Student: The target is the Replication initiator A domain protein from Streptobacillus moniliformis: MSLKFKISDISYQSFLVIPKDLIYDKQFKELSLEAKLMYGMLLDRLQISLKNNWIDKSGNIYLIYSINEIMCLFHIGKNSAIKILKELEYYQLLEKERRGLGKPNLLYLKKIDFSK

The starting minibinder is: SEEEEEEELMEKLAKKAPGVVSSGPDPELGKNYYAVDFSGFSEEEKNQIISLALKNVKVYKKKQKKKGKKISKKKLELMFILLLKFLARKKRKQ

In silico complex, binder last:
Amino acid sequence: MSLKFKISDISYQSFLVIPKDLIYDKQFKELSLEAKLMYGMLLDRLQISLKNNWIDKSGNIYLIYSINEIMCLFHIGKNSAIKILKELEYYQLLEKERRGLGKPNLLYLKKIDFSK
Amino acid sequence: SEEEEEEELMEKLAKKAPGVVSSGPDPELGKNYYAVDFSGFSEEEKNQIISLALKNVKVYKKKQKKKGKKISKKKLELMFILLLKFLARKKRKQ
């Protein structure tokens, strides 16, 4: 089971990164370019989460990222933006936590195990 | 034309894409990641570059399909990374 990011996993960087395994590992062959990019952008966004102290009781860093932001960045409709997030969930790269009425969902990015 | 210049750029990137497999700008970071340096850019500037790169790759893919050519998904993804690096460098010169 893929692990969530902890405070200790975060290093401050000005780089946008794309994990090479998303491009080369066969398990991600069907993952879309947009989903692979979104993973890299969510990685970058963890820096903002750390600055905002968006950390749960277990020490996991979470993200707040609206569907509208995805729509604007990718110039796509709502259904397509939701599909990108569903791709990430299906591939165990993202976990979504619903918080109830009127509250945005929390997003937990999941780590890729490069040792394998 | 501007469209012809964009296509020439994308063809150059297509030729370079197979050679980008091995490294990023930092040996330790490049082991597991391709990395694009956005230091000095605002979030809005970064998002504009990313959006433009995505648009150009999608347009290039459609043009190749219209010409009856196949291009691998991996090659498109590497071209996208190279295009991000190009656009960020170009923006810094301005």
């Amino acid at each position: 089971m893929s692990l969530k990011f902890k405070i200790s996993d975060i290093s401050y960087q000005s780089f946008l990164v794309i994990p090479k395994d998303l491009i080369y590992d066969k398990q991600f062959k069907e993952l879309s370019l947009e989903a692979k990019l979104m993973y890299g952008m969510l990685l970058d966004r963890l820096q903002i989460s750390l600055k905002n102290n968006w950390i749960d009781k277990s020490g996991n860093i979470y993200l707040i990222y609206s569907i509208n932001e995805i729509m604007c960045l990718f110039h796509i409709g709502k259904n397509s933006a939701i599909k990108i997030l569903k791709e990430l969930e299906y591939y165990q790269l993202l976990e979504k936590e619903r918080r109830g009425l009127g509250k945005p969902n929390l997003l937990y990015l999941k780590k890729i195990d490069f040792s394998k | 034309s501007e469209e012809e210049e964009e296509e020439e750029l994308m063809e150059k990137l297509a030729k370079k894409a197979p050679g980008v497999v091995s490294s990023g700008p930092d040996p330790e970071l490049g082991k597991n990641y391709y990395a694009v340096d956005f230091s000095g850019f605002s979030e809005e500037e970064k998002n504009q570059i990313i959006s433009l790169a995505l648009k150009n790759v999608k347009v290039y893919k459609k043009k190749q399909k219209k010409k009856g050519k196949k291009i691998s998904k991996k090659k498109l993804e590497l071209m996208f990374i190279l295009l991000l690096k190009f656009l960020a460098r170009k923006k810094r010169k301005q």

Every structure and binding outcome here is a computed prediction, with no experiment behind it.

For the first step, what verdict describes the predicted effect on binding of the binder substitutions Y33E and Y34E?

Tutor: Decline, and a large one. In the starting design, these strand tyrosines cover a mostly nonpolar patch: Y33 lies against target V17, I18, P19 and F114, and Y34 against target K20, I23 and Y24. With glutamates, no reliable bound arrangement emerges, probably because the patch accommodates charges poorly. The start remains the incumbent.

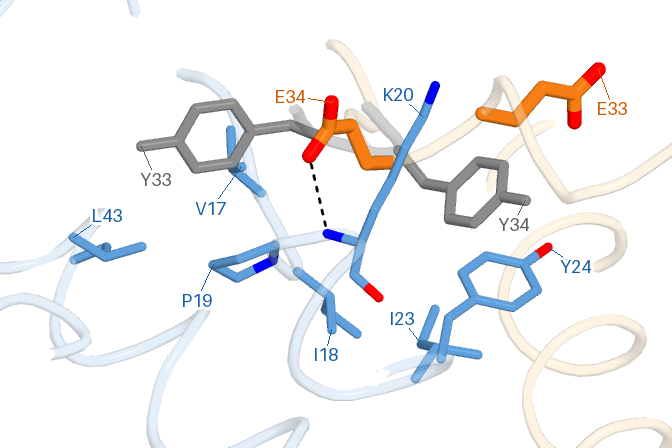
Y33E and Y34E near target V17, P19, I23 and Y24, with old side chains gray, new ones orange and target residues blue. In every panel, a dashed line is a polar contact in that particular model; some don't hold up in repeat predictions, and the text doesn't count them.

Student: Is the binder predicted to bind better with E77R and F80S?

Tutor: No, far worse, and the model cannot place it confidently. In the binder's fourth helix, E77 forms a salt bridge with target K36, and F80 rests on target L33 and L37. Arginine may repel the lysine, while serine gives up hydrophobic bulk; either could be responsible.

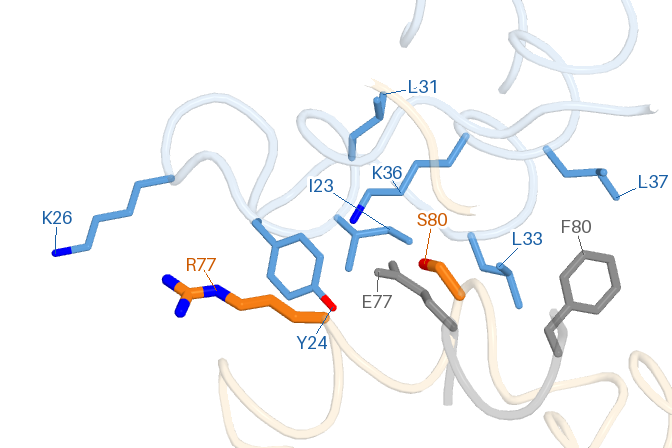
E77R and F80S laid onto the earlier pose, near target L33, K36 and L37.

Student: Are E43L and K46R likely to reinforce the interaction?

Tutor: No, they likely leave it as is. In the binder's third helix, leucine removes a negative charge beside target D44 but only grazes target I48. R46 keeps the lysine's salt bridge to D44, so little changes there.

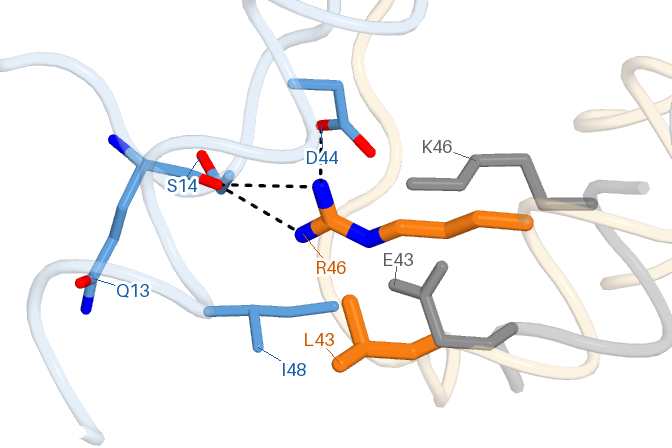
E43L and K46R near target D44 and I48.

Student: Are Y34F and V36A harmful or helpful to the modelled complex?

Tutor: Neither; roughly neutral. F34 loses the hydrogen bond to target Y24 but keeps the ring packing, so the hydroxyl seems dispensable. Binder position 36 pairs with target L16 through its backbone, which alanine does too.

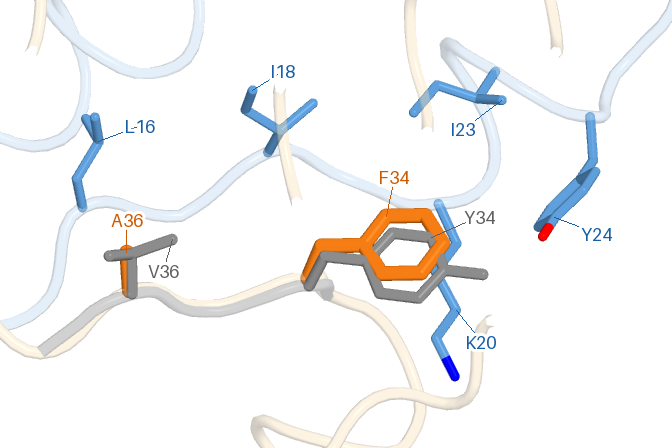
Y34F and V36A near target L16, I18, I23 and Y24.

Student: Which is predicted to bind more tightly, the variant with I50V and L78Y or the incumbent?

Tutor: The incumbent. From the third helix, binder I50 reaches target L16, L37, M41 and L73, whereas the shorter valine retains only M41. An underfilled hydrophobic site is a plausible cause, though position 78 also changes, losing its light touch on target I23 and Y24.

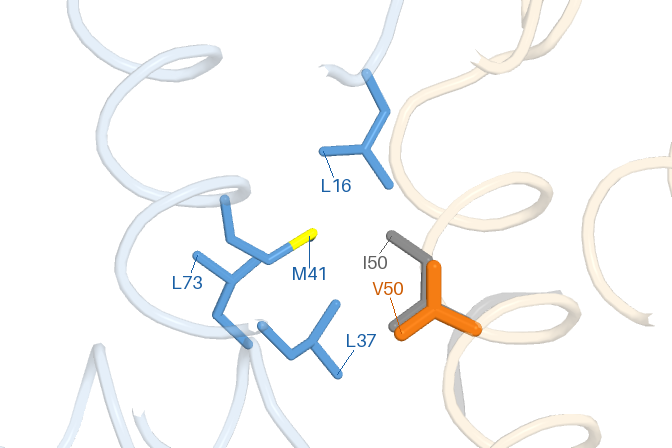
I50V near target L16, L37, M41 and L73.

Student: What is the predicted binding consequence of F38M and S51A?

Tutor: None. In a binder loop, M38 preserves the phenylalanine's packing on target L16 and backbone bond to target S14. A51 gives up a hydrogen bond to the backbone of target L73, with no evident net cost.

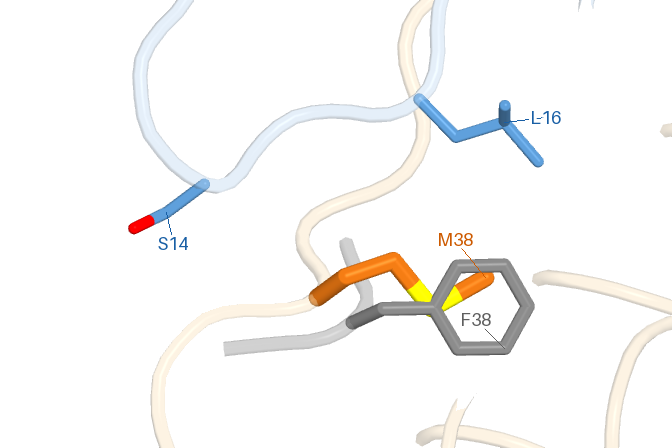
F38M near target S14 and L16.

Student: Is binding expected to be better with E43R and K58L?

Tutor: Yes, better. Binder R43 turns a like-charge encounter with target D44 into a salt bridge and also leans on target I48. L58 still rests against target E34, whose salt bridge passes from binder K58 to K61. Since leucine at 43 brought no gain, the new attraction is an appealing explanation, but neither substitution is tested alone. This variant becomes the incumbent.

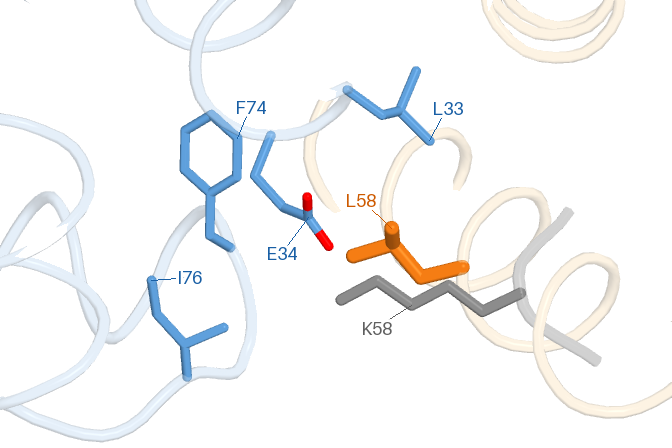
K58L near target L33, E34 and F74.

Student: Are S51A and E77S likely to strengthen the interaction?

Tutor: No, it probably stays as it is. Binder A51 forfeits hydrogen bonds to target L73 and H75. S77 drops the salt bridge to target K36 while staying against target I23. These polar links appear expendable, perhaps because water can satisfy the same groups.

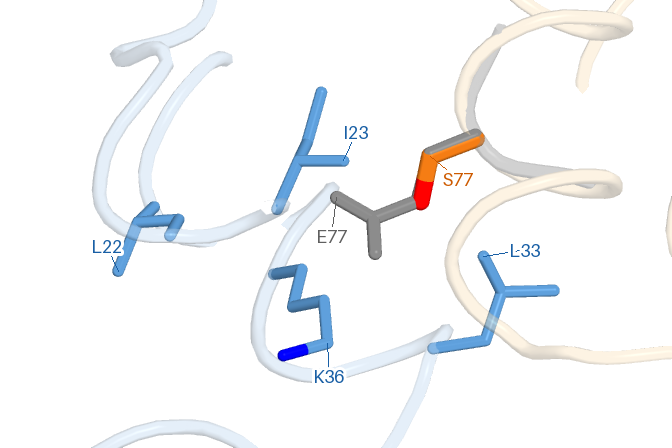
E77S near target I23 and K36.

Student: Do P25W and D37L help or harm the predicted complex?

Tutor: They harm it. In a binder loop, W25 reaches target F15, where the proline has no consistent contact in the incumbent. On the strand, L37 keeps the aspartate's contact with F15 and adds target S14. The contacts do not explain the decline, since the packing only grows.

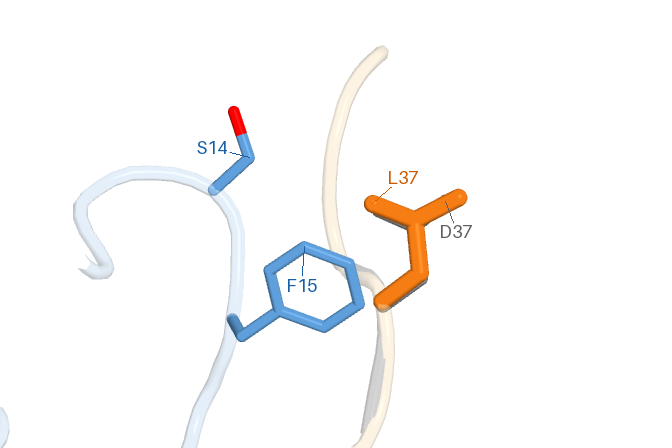
D37L near target S14 and F15.

Student: Compare the incumbent with the variant carrying N47E and E77S: which has the tighter predicted binding?

Tutor: The variant, which becomes the incumbent. Binder N47, in the third helix, only brushes target R45 and L73, but E47 forms a salt bridge with R45. S77 again gives up the bridge to target K36. E77S brought no gain alongside S51A, which suggests, without proving, that the new charge pair is the useful change.

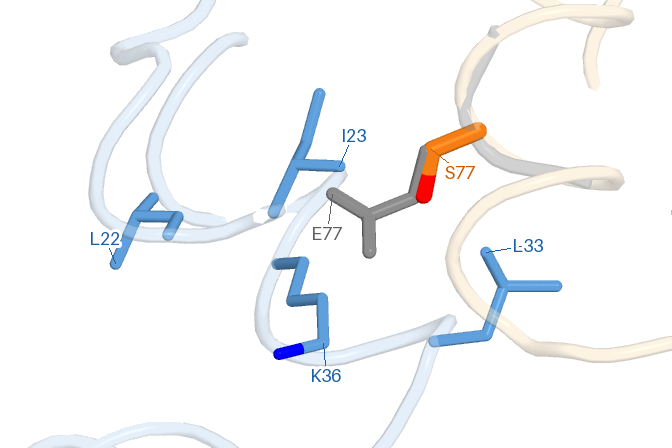
E77S beside target I23, L33 and K36.

Student: What verdict sums up the predicted binding effect of A35L and L84V?

Tutor: None. On the binder strand, L35 settles against target F15 and V17, which alanine hardly reaches. Binder position 84 only skims target L16 with either side chain. The added packing yields no net benefit.

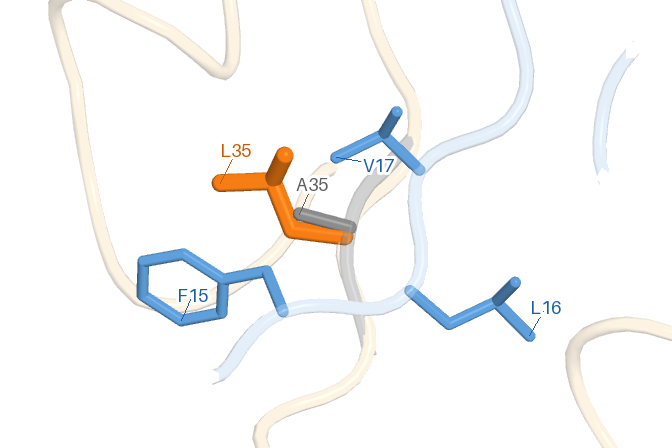
A35L near target F15, L16 and V17.

Student: Does the model have the binder binding better with S22T and L54Y?

Tutor: No, worse. Binder L54, in the third helix, nestles among target L37, L73 and F74. Tyrosine keeps L37 and F74 but trades L73 for target E34, and the distant bridge from binder R43 to target D44 disappears. The larger ring may shift the helix. T22, in a loop, loses just a faint contact with target K20, so it is the weaker suspect.

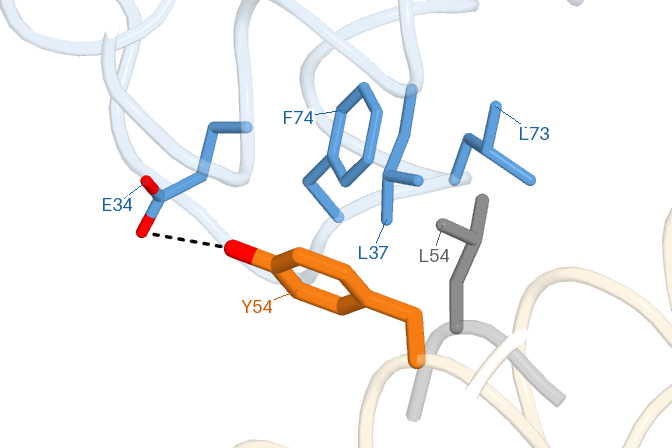
L54Y near target E34, L37, L73 and F74.

Student: Is the interaction likely to be reinforced by D37N and F80L?

Tutor: No, likely unchanged. Binder N37 lies against target F15 as the aspartate does, so the charge seems unnecessary. L80 keeps target L37 and exchanges M41 for L33, suggesting that a nonpolar side chain can serve here without a ring.

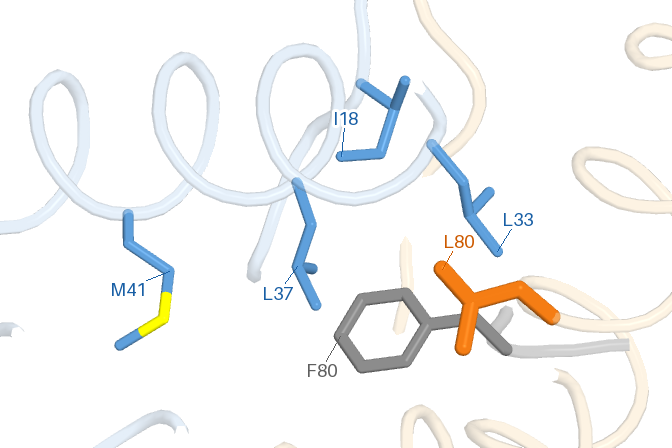
F80L near target L33, L37 and M41.

Student: Are S51A and L76K predicted to be harmful or helpful?

Tutor: Harmful. Binder A51 again loses its hydrogen bonds. K76, in the fourth helix, still touches target L33, but brings a charge to a hydrophobic contact. Binder L54 also loses target L37 and L73. Since S51A was tolerated in other pairings, suspicion falls on the lysine or the combination.

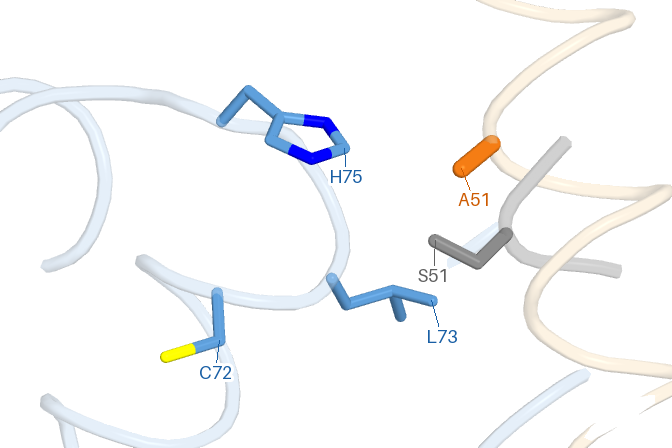
S51A near target C72, L73 and H75.

Student: Which should bind more tightly in the model, the incumbent or the variant with L54Y and F80R?

Tutor: The incumbent, by a wide margin; the variant has no dependable docked position. Binder L54 and F80 both contact target L37, with F80 also on target M41. The earlier L54Y variant still docked, so a charge in this hydrophobic cluster probably adds to the damage.

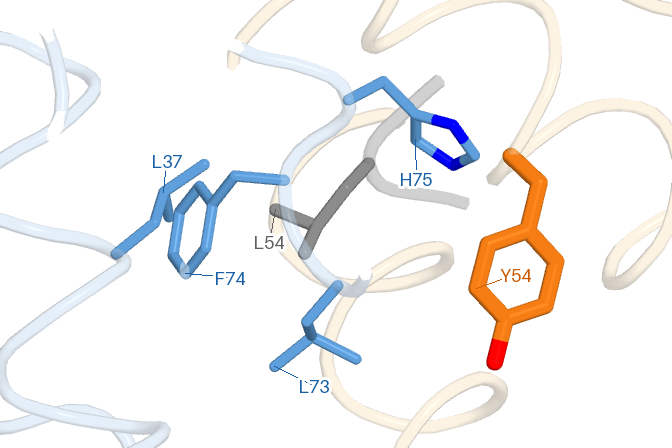
L54Y laid onto the earlier pose, near target L37, L73 and F74.

Student: How do L9Y and L29I affect predicted binding?

Tutor: Negligibly. Position 9, in the binder's first helix, makes no lasting target contact with either residue. In the second helix, I29 rests on target Y12 as the similarly sized leucine does.

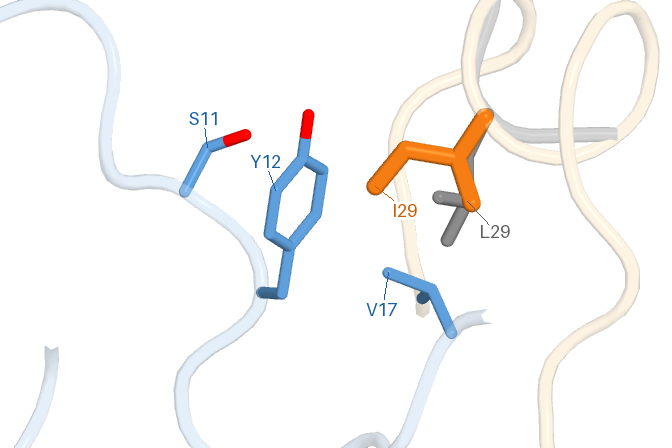
L29I near target Y12 and V17.

Student: Is predicted binding better with Y33G and K55F?

Tutor: No, about the same. Binder G33 gives up most of the tyrosine's contact with target V17, I18, P19 and F114, while F55 lies against target H75 as lysine does. Unless F55 compensates, the ring at 33 is dispensable. The double-glutamate failure may therefore reflect the loss of Y34 or the introduced charges.

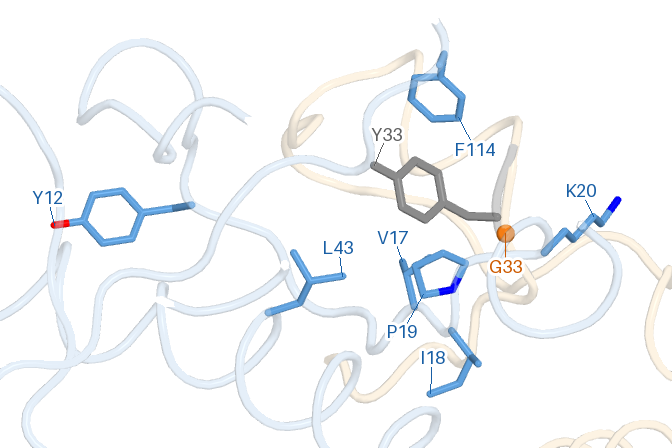
Y33G near target V17, I18, P19 and F114.

Student: Are N32T and K46M likely to reinforce the interaction?

Tutor: No, they likely leave it much the same. Binder T32 loses contact with target F114 but keeps the backbone bond to target K20. M46 surrenders its salt bridge to target D44, perhaps affordably because binder R43 also pairs with that aspartate.

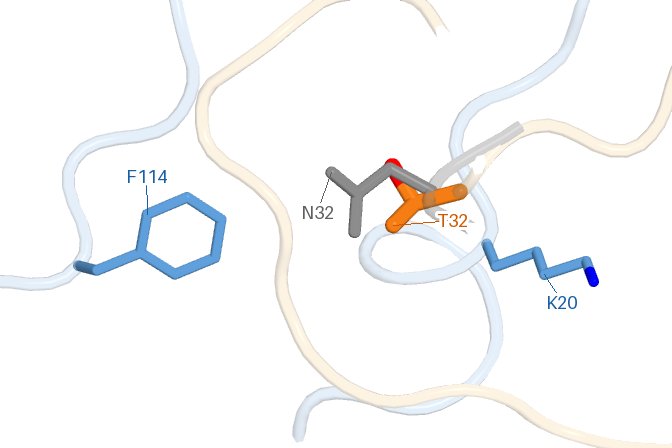
N32T near target K20 and F114.

Student: Do L76M and L78V help or harm the computed complex?

Tutor: Neither; they are roughly neutral. Binder M76 keeps the contact with target L33 and, unlike lysine, is uncharged. V78 only skirts target Y24, as leucine does.

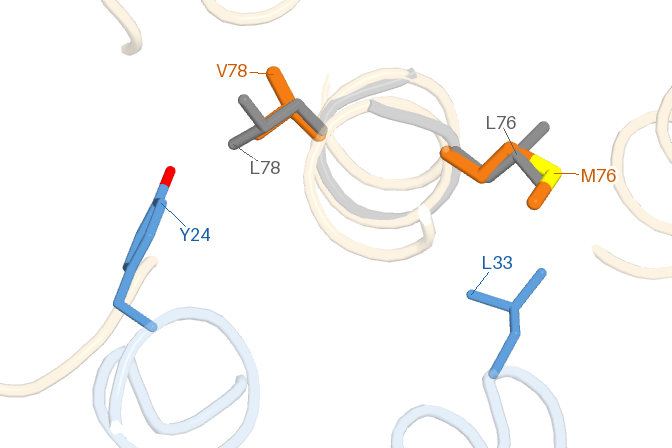
L76M and L78V near target Y24 and L33.

Student: Which design is best overall?

Tutor: The incumbent, carrying E43R, N47E, K58L and E77S. It has a confidently modelled interface and is predicted to bind better than the start. Its sequence is: SEEEEEEELMEKLAKKAPGVVSSGPDPELGKNYYAVDFSGFSREEKEQIISLALKNVLVYKKKQKKKGKKISKKKLSLMFILLLKFLARKKRKQ

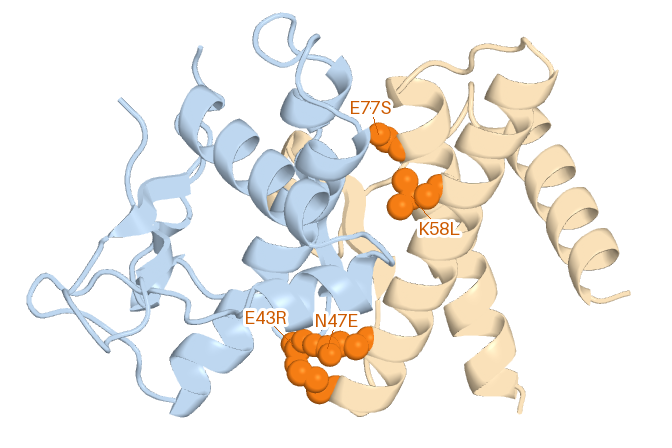
The whole final complex, with the target pale blue, the binder pale orange and side chains that differ from the start as orange spheres.

Student: What does this target want from a binder?

Tutor: The predictions favor backbone pairing from binder positions 32, 34, 36 and 38 to target K20, I18, L16 and S14. Side chains can vary along that stretch, though an aromatic ring at 34, over target I23 and Y24, looks worth keeping.

They also favor well-fitted nonpolar residues against target L33, L37, M41, L73 and F74: isoleucine at binder 50, leucine at 54, leucine or methionine at 76, and phenylalanine or leucine at 80. Beside these, complementary charges appear useful, with arginine at binder 43 facing target D44 and glutamate at 47 facing target R45. Leucine at 58 and serine at 77 accompany those gains.

The predictions disfavor glutamates at binder 33 and 34 together, tryptophan at 25 with leucine at 37, and variants that shrink 50, put tyrosine at 54, add charge at 76 or make 80 polar. Because the substitutions come in pairs, these preferences for individual positions remain inferences.